# Nanobody substitutions against a DNA binding domain protein

Target, a DNA binding domain protein: MSHQFPSGAEPMTERRWATEQEAADYARVSGNTLRRWRAQGRLTGYKVGRTVRYDLGEIDAMLTGATTAETPANNDGGR

Starting nanobody (both chains are numbered sequentially, with no antibody scheme): EVQLVESGGGLVQPGGSLRLSCTTSTSLSSFNVLGWYRQAPGKQRELVASIIARFGTDYADSMKGRFTISRDNARNTVFLEMNNLTTEDTAVYYCNALRRGPGGGYYDYWGQGTQVTVSS

A model of the two together, with the target as the first chain:
Amino acid sequence: MSHQFPSGAEPMTERRWATEQEAADYARVSGNTLRRWRAQGRLTGYKVGRTVRYDLGEIDAMLTGATTAETPANNDGGR
Amino acid sequence: EVQLVESGGGLVQPGGSLRLSCTTSTSLSSFNVLGWYRQAPGKQRELVASIIARFGTDYADSMKGRFTISRDNARNTVFLEMNNLTTEDTAVYYCNALRRGPGGGYYDYWGQGTQVTVSS
Repeated sequence: MSHQFPSGAEPMTERRWATEQEAADYARVSGNTLRRWRAQGRLTGYKVGRTVRYDLGEIDAMLTGATTAETPANNDGGR
Repeated sequence: EVQLVESGGGLVQPGGSLRLSCTTSTSLSSFNVLGWYRQAPGKQRELVASIIARFGTDYADSMKGRFTISRDNARNTVFLEMNNLTTEDTAVYYCNALRRGPGGGYYDYWGQGTQVTVSS
């Protein structure tokens, strides 16, 4: 039942990185909803080259209602 | 132990309607996501609809406008109303419930499935 994802940012090994499809499946939503959450600022999409990655820990927090940990953006990580 | 029991499947003509029910053995409010999936023979399981406790409903694009997910907390029941059915909707429909545990784990519960067959 546990899920393990290789991370692209290995020094922060507590983060679990996922592709859009993996993140949508993890959250039990459509990819369209995941993209909507990103557009609305509810979920952070991290650009790695031409791809977007998601932090599964951020998804966990969002689904449980915990305050989302700040996004490591240099631009004031609100939600 | 959490149990999910689906009902309401059956044979229906194209253009017809069905309502599926999924009764849980515990309060619906204990789940972070409730949903319906389907799997046709030879195809991958796909999301049909979900209720995300904090954000509301979600539908696969091809189901929008024809299918409605809803819940009755008093009866611990999740519904899927399916209208304007076509033969492409023929599949086994599964109820799903997701609960996040402390420490980042999750528990994923599935029903046994109920067959929907759309055929003239």

All structures and binding effects described here are computed, and none is measured.

## 1. Y107->W

The first mutant enlarges CDR3 residue Y107, which has no lasting contact with the target. Predicted binding is essentially unchanged, and the starting design remains the incumbent. The mutant cannot be placed reliably, so there is no evidence that the larger ring finds a partner.

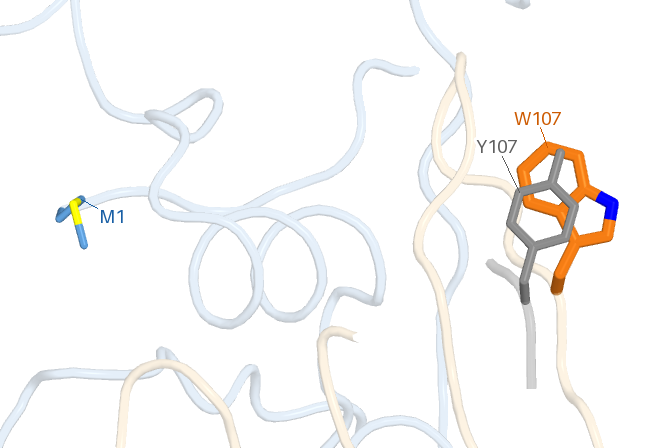
Y107->W near target M1, with the old side chain in gray, the new one in orange and target residues in blue. These views use one predicted model apiece and draw its polar contacts as dashes; a bond that most other predictions lack is treated as absent in the text.

## 2. R54->K and D108->S

In CDR2, R54 lies against target T64 and G65, while D108 in CDR3 forms a salt bridge with target R28. The mutant is predicted to bind worse and is set aside. Its placement is uncertain. Serine cannot supply the bridge's negative charge, and lysine lacks arginine's flat guanidinium group, so either change could be responsible.

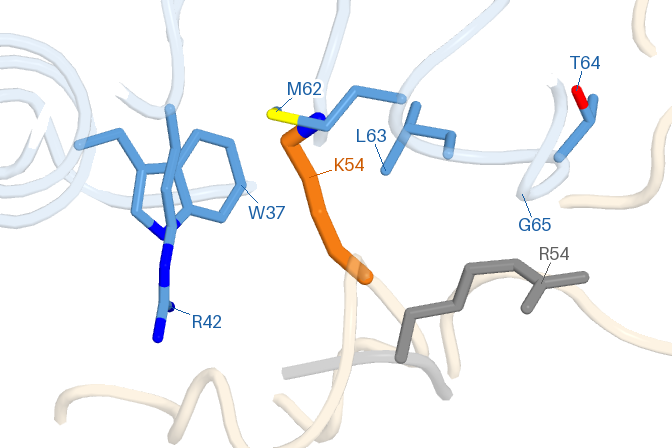
R54->K with target M62, L63, T64 and G65.

## 3. D58->L

CDR2 residue D58 hydrogen-bonds to the backbone of target S30 and the side chains of S30 and T33. Leucine here is predicted to diminish binding, and the incumbent stays. No dependable pose emerges, but a hydrocarbon side chain cannot accept hydrogen bonds and probably leaves these polar groups without a partner.

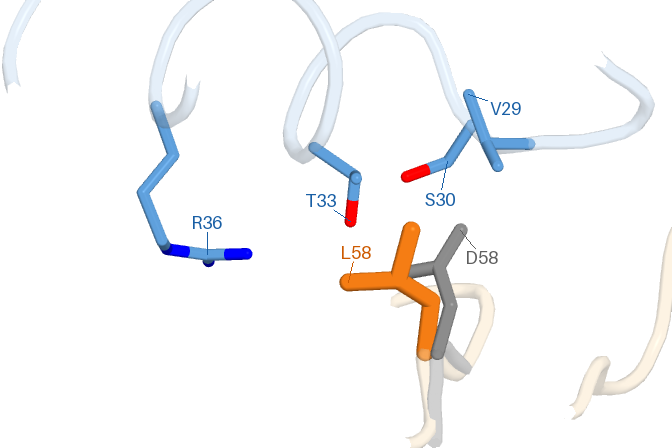
D58->L with target V29, S30 and T33.

## 4. L98->V and D108->F

Both substitutions fall in CDR3, where L98 grazes target Y26, R28 and L63, and D108 pairs with R28. The result is a predicted loss, so neither is kept. The binding geometry is unresolved. Removing the salt bridge is a plausible cause, although valine may also be too short to reach the surface that leucine brushes.

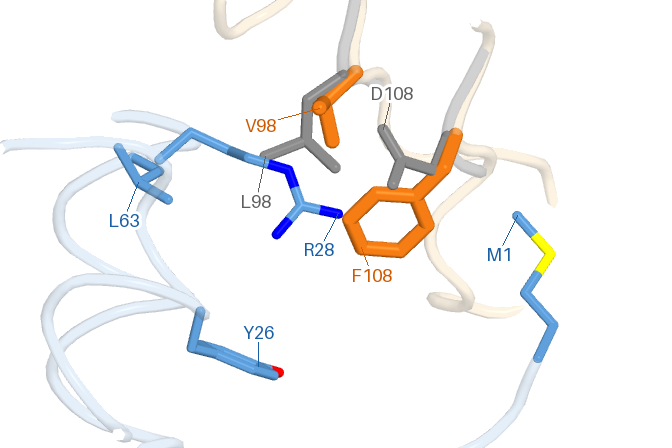
L98->V and D108->F with target Y26, R28 and L63.

## 5. N32->R

N32, in CDR1, makes a hydrogen bond to the backbone of target L63. By the model, the arginine mutant is less likely to bind, and it is dropped. Its contacts cannot be assigned with confidence. A long, charged side chain may fit poorly where a compact amide meets the target's main chain.

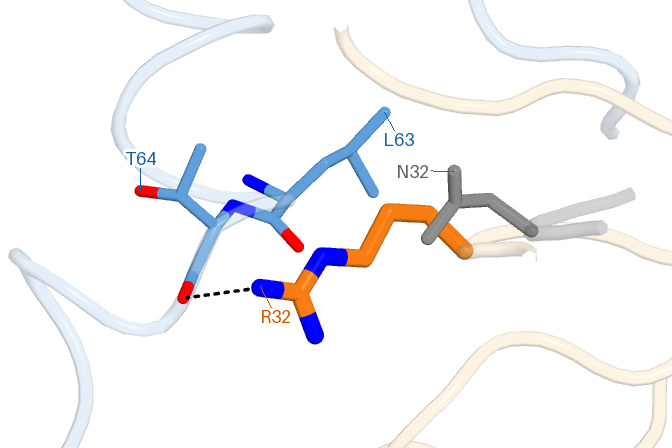
N32->R with target L63 and T64.

## 6. N32->H and L98->F

This mutant replaces N32, the partner of the target's L63 backbone, and L98, which only skims target Y26, R28 and L63. The pair is predicted to boost binding and becomes the incumbent.

The pose shifts, with H32 resting against target L63 and T64 and F98 against R28. Binder R100 gains contact with L63, while binder Y37 leaves R28 and binder Y106 leaves Y26. The new rings probably cover the surface better, and phenylalanine suits arginine, which often lies along aromatic faces. Neither substitution can be credited separately.

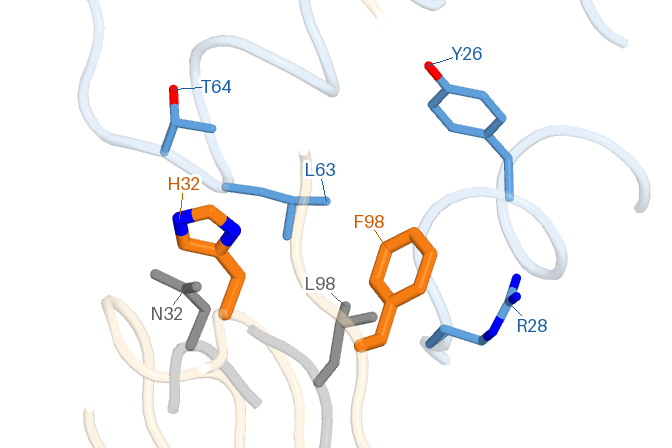
N32->H and L98->F with target Y26, R28, L63 and T64.

## 7. N96->W and G105->V

Two CDR3 residues grow: N96, which is marginally in contact with target R28, and G105, which has no regular partner. A large predicted loss follows, and the incumbent stands. With no trustworthy pose, the cause is open. Tryptophan may crowd R28, or valine may restrict a backbone turn that glycine permits.

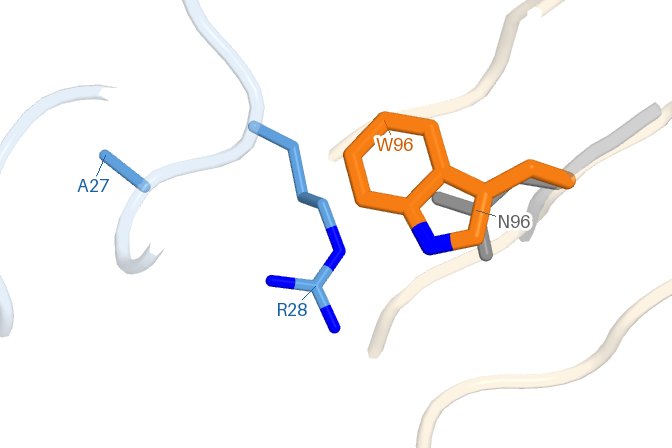
N96->W with target A27 and R28.

## 8. D58->P

In the incumbent, binder D58 touches target V29 and S30 and retains its hydrogen bonds to S30 and T33. Proline is expected to reduce affinity sharply and is rejected. The mutant has no well-defined placement. Like leucine, proline removes the side chain's acceptors, and its constrained backbone may also distort the binder's strand.

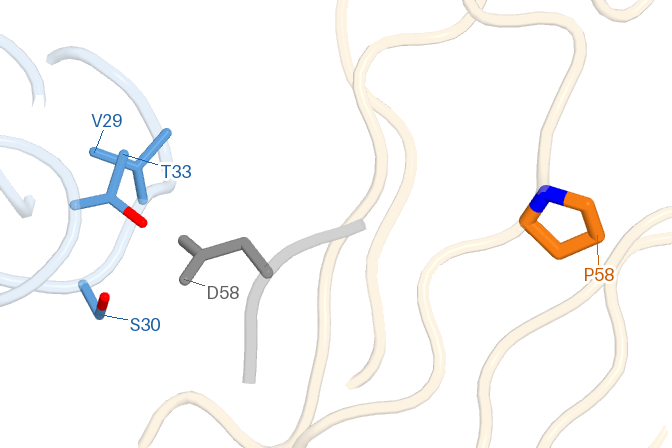
D58->P with target V29, S30 and T33.

## 9. F98->Q and R100->H

F98 lies against target R28. Its CDR3 neighbor R100 forms a salt bridge with target D60, hydrogen-bonds to Y26 and touches L63 and T64. The mutant is predicted to bind far worse and is discarded. Its pose is doubtful, but it gives up both an aromatic face and a long cation. Histidine, shorter and mostly neutral, is unlikely to sustain the bridge.

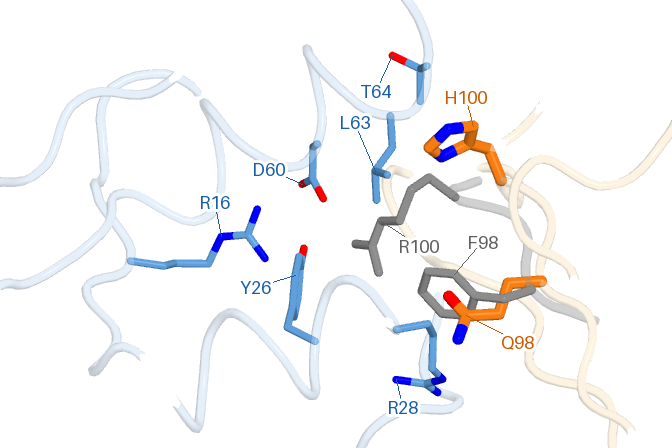
F98->Q and R100->H with target Y26, R28, D60, L63 and T64.

## 10. R54->H

Binder R54 now hydrogen-bonds to the backbone of target M62 and contacts G65. Histidine alone is predicted to diminish binding greatly, leaving the incumbent in place. The complex is not reliably modelled. M62 sits near the end of a helix, where exposed carbonyls favor a positive donor, and histidine probably lacks the reach and charge to serve.

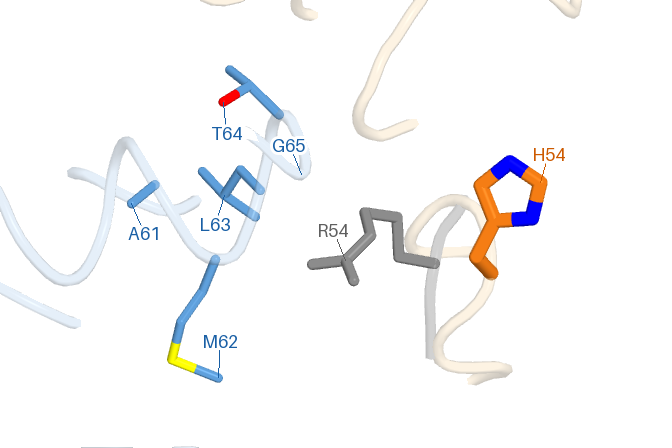
R54->H with target M62, T64 and G65.

## 11. G104->A and Y106->G

Neither of these CDR3 residues holds a consistent target contact in the incumbent. Changing them is expected to reduce affinity, and the mutant is not retained. It yields no secure pose, and lost contacts do not explain the result. Moving a glycine and deleting a ring may alter the loop's preferred shape.

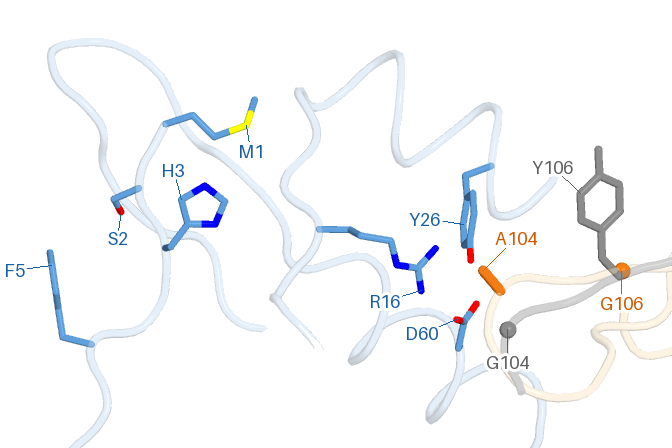
G104->A and Y106->G with target R16, Y26 and D60.

## 12. H32->I and G105->L

Binder H32 sits against target L63 and T64, whereas G105 has no stable partner. By the model, this mutant is much less likely to bind, so the incumbent holds. New contacts are indeterminate. Branched isoleucine may fit less well than a flat, polar ring, or leucine may disturb CDR3.

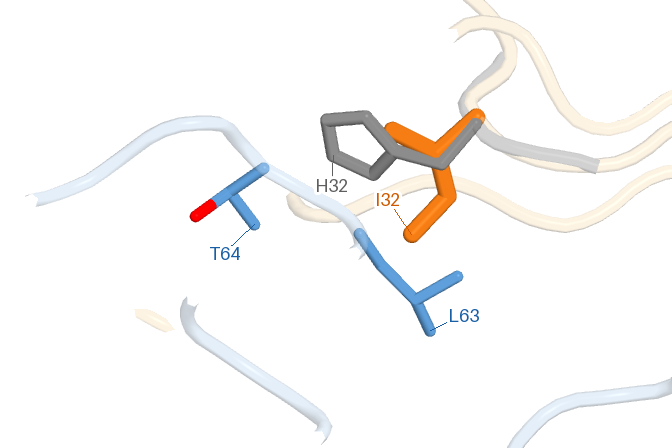
H32->I with target L63 and T64.

## 13. R54->F and G105->W

Aromatic rings replace binder R54, which engages the target's M62 backbone and G65, and G105, which makes no persistent contact. The predicted loss is large, and both are discarded. No pose is well supported. Phenylalanine cannot donate arginine's hydrogen bond, which could be explanation enough, so the effect of tryptophan at 105 is unknown.

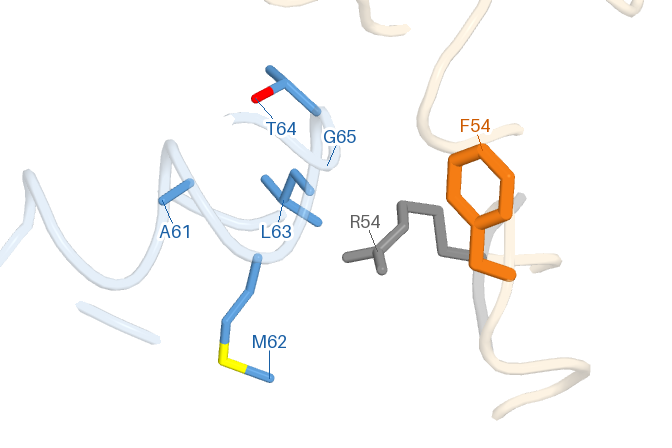
R54->F with target M62, T64 and G65.

## 14. F55->H

F55, in CDR2, nestles against target W37, R42 and M62. The histidine mutant is predicted to bind worse and is not adopted. Although its placement is unclear, a smaller, more polar ring is probably a poorer match for the nonpolar surfaces of tryptophan and methionine.

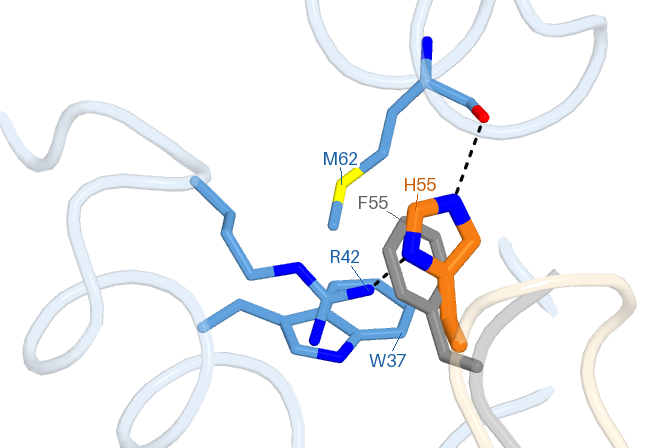
F55->H with target W37, R42 and M62.

## 15. R54->V and F55->Y

These adjacent CDR2 residues both meet target M62, with R54 also touching G65 and F55 touching W37 and R42. Together the substitutions give a predicted loss, and the incumbent is unchanged. The model settles on no clear arrangement. Valine forfeits the hydrogen bond to M62, and tyrosine may bury a hydroxyl, but the two effects cannot be separated.

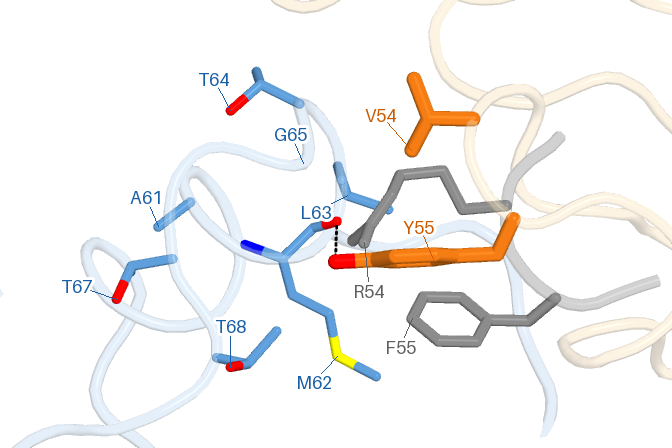
R54->V and F55->Y with target M62, T64 and G65.

## 16. A53->M and G101->R

A53 in CDR2 and G101 in CDR3 both lack sustained contact with the target. The double mutant is expected to enhance affinity and becomes the incumbent, keeping H32 and F98. Neither new side chain engages the target consistently, so contacts do not account for the gain. An indirect effect on loop conformation is possible.

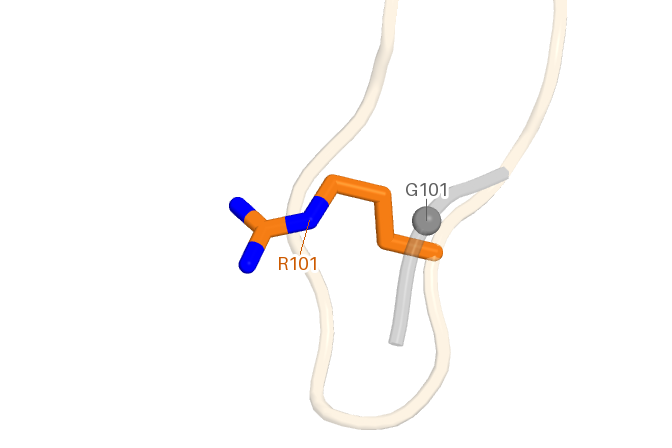
G101->R, with no target residue close enough to be drawn.

## 17. I52->F and D108->S

CDR2 residue I52 fits against target V29 and W37, and binder D108 still bridges to target R28. The mutant is predicted to bind much worse and is abandoned. Its pose cannot be established. Phenylalanine may overfill the space that isoleucine occupies, adding to the likely cost of losing the salt bridge.

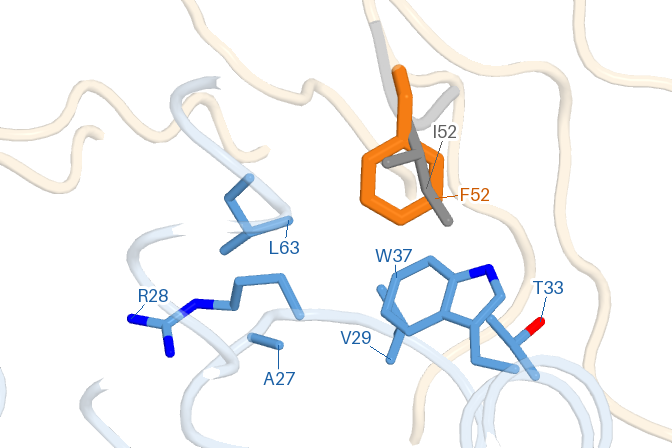
I52->F with target V29, T33 and W37.

## 18. F98->W

This substitution enlarges the binder ring that lies against target R28. It is predicted to diminish binding, so F98 stays.

W98 reaches target Y26 and L63 as well as R28, but the pose shifts. Binder H32 and R100 both lose contact with L63, while R100 settles against D60. The indole appears to gain its wider footprint at its neighbors' expense, which suggests that phenylalanine is the better size here.

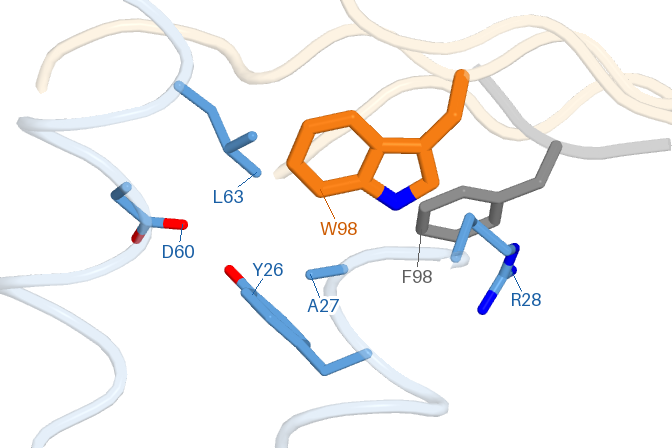
F98->W with target Y26, R28, D60 and L63.

## 19. Y106->W

In the incumbent, CDR3 residue Y106 touches target E10, in the N-terminal segment. Tryptophan brings a large predicted gain, and this mutant becomes the incumbent.

W106 lies across target Y26, D60, L63 and T64, with modelled hydrogen bonds to Y26 and D60. As the pose shifts, binder F98 gains target A27, and R100 closes against D60 while giving up Y26. Binder H32 loses L63. The broad indole, which combines nonpolar surface with a hydrogen-bond donor, probably suits this mixed patch and ties CDR3 to both helical segments.

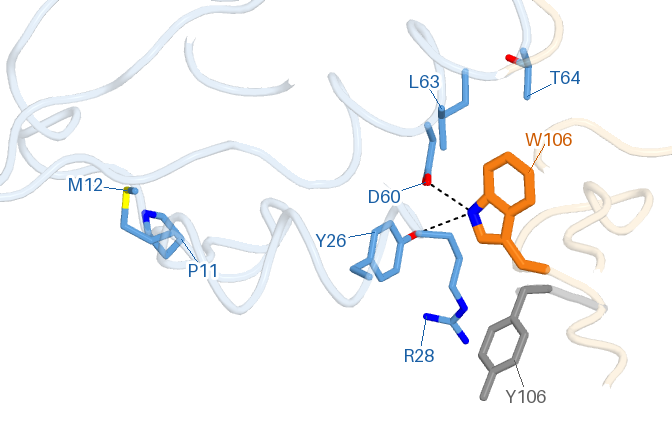
Y106->W with target Y26, D60, L63 and T64.

## Final design and target preferences

The best design carries N32->H, A53->M, L98->F, G101->R and Y106->W. It is predicted to bind far better than the start, with a confidently modelled interface.

Final nanobody: EVQLVESGGGLVQPGGSLRLSCTTSTSLSSFHVLGWYRQAPGKQRELVASIIMRFGTDYADSMKGRFTISRDNARNTVFLEMNNLTTEDTAVYYCNAFRRRPGGGWYDYWGQGTQVTVSS

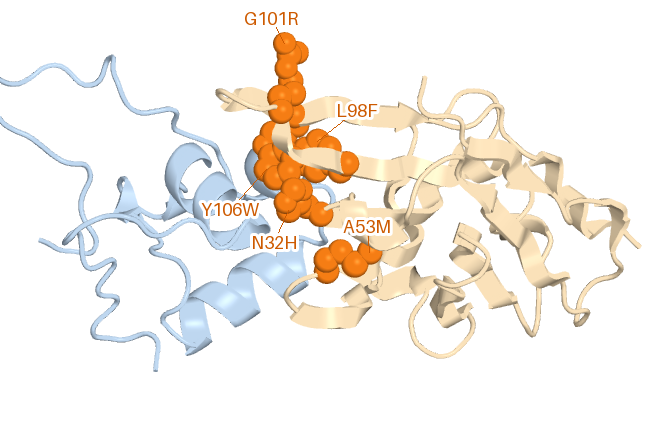
The final complex, with the target in pale blue, the binder in pale orange and side chains that differ from the start as orange spheres.

The predictions favor a binder that surrounds target R28. Binder V33, Y37 and F98 lie against it, S50 hydrogen-bonds to its backbone, and D108 supplies a countercharge. Phenylalanine is the preferred ring at 98. An acid at 108 appears useful, although it is only ever replaced alongside another residue.

Around target Y26, D60, L63 and T64, the model favors tryptophan at binder position 106, the clearest gain from a single substitution. The accompanying R100 pairs with D60, and the compact ring of H32 meets T64.

In CDR2, the favored side chains are a carboxylate at 58 for target S30 and T33, arginine at 54 for the M62 backbone, and nonpolar I52 and F55 beside W37. Framework L47 covers target V29 and S30. M53 and R101 are favored as a pair, without a direct contact to explain why.

The predictions argue against nonpolar residues at 58, histidine at 54 or 55, arginine at 32 and tryptophan at 98. Every mutant that replaces G105 also fares much worse in the model, though each carries a second substitution. Added bulk seems most useful where it reaches a compatible surface and leaves the salt bridges and backbone hydrogen bonds around it intact.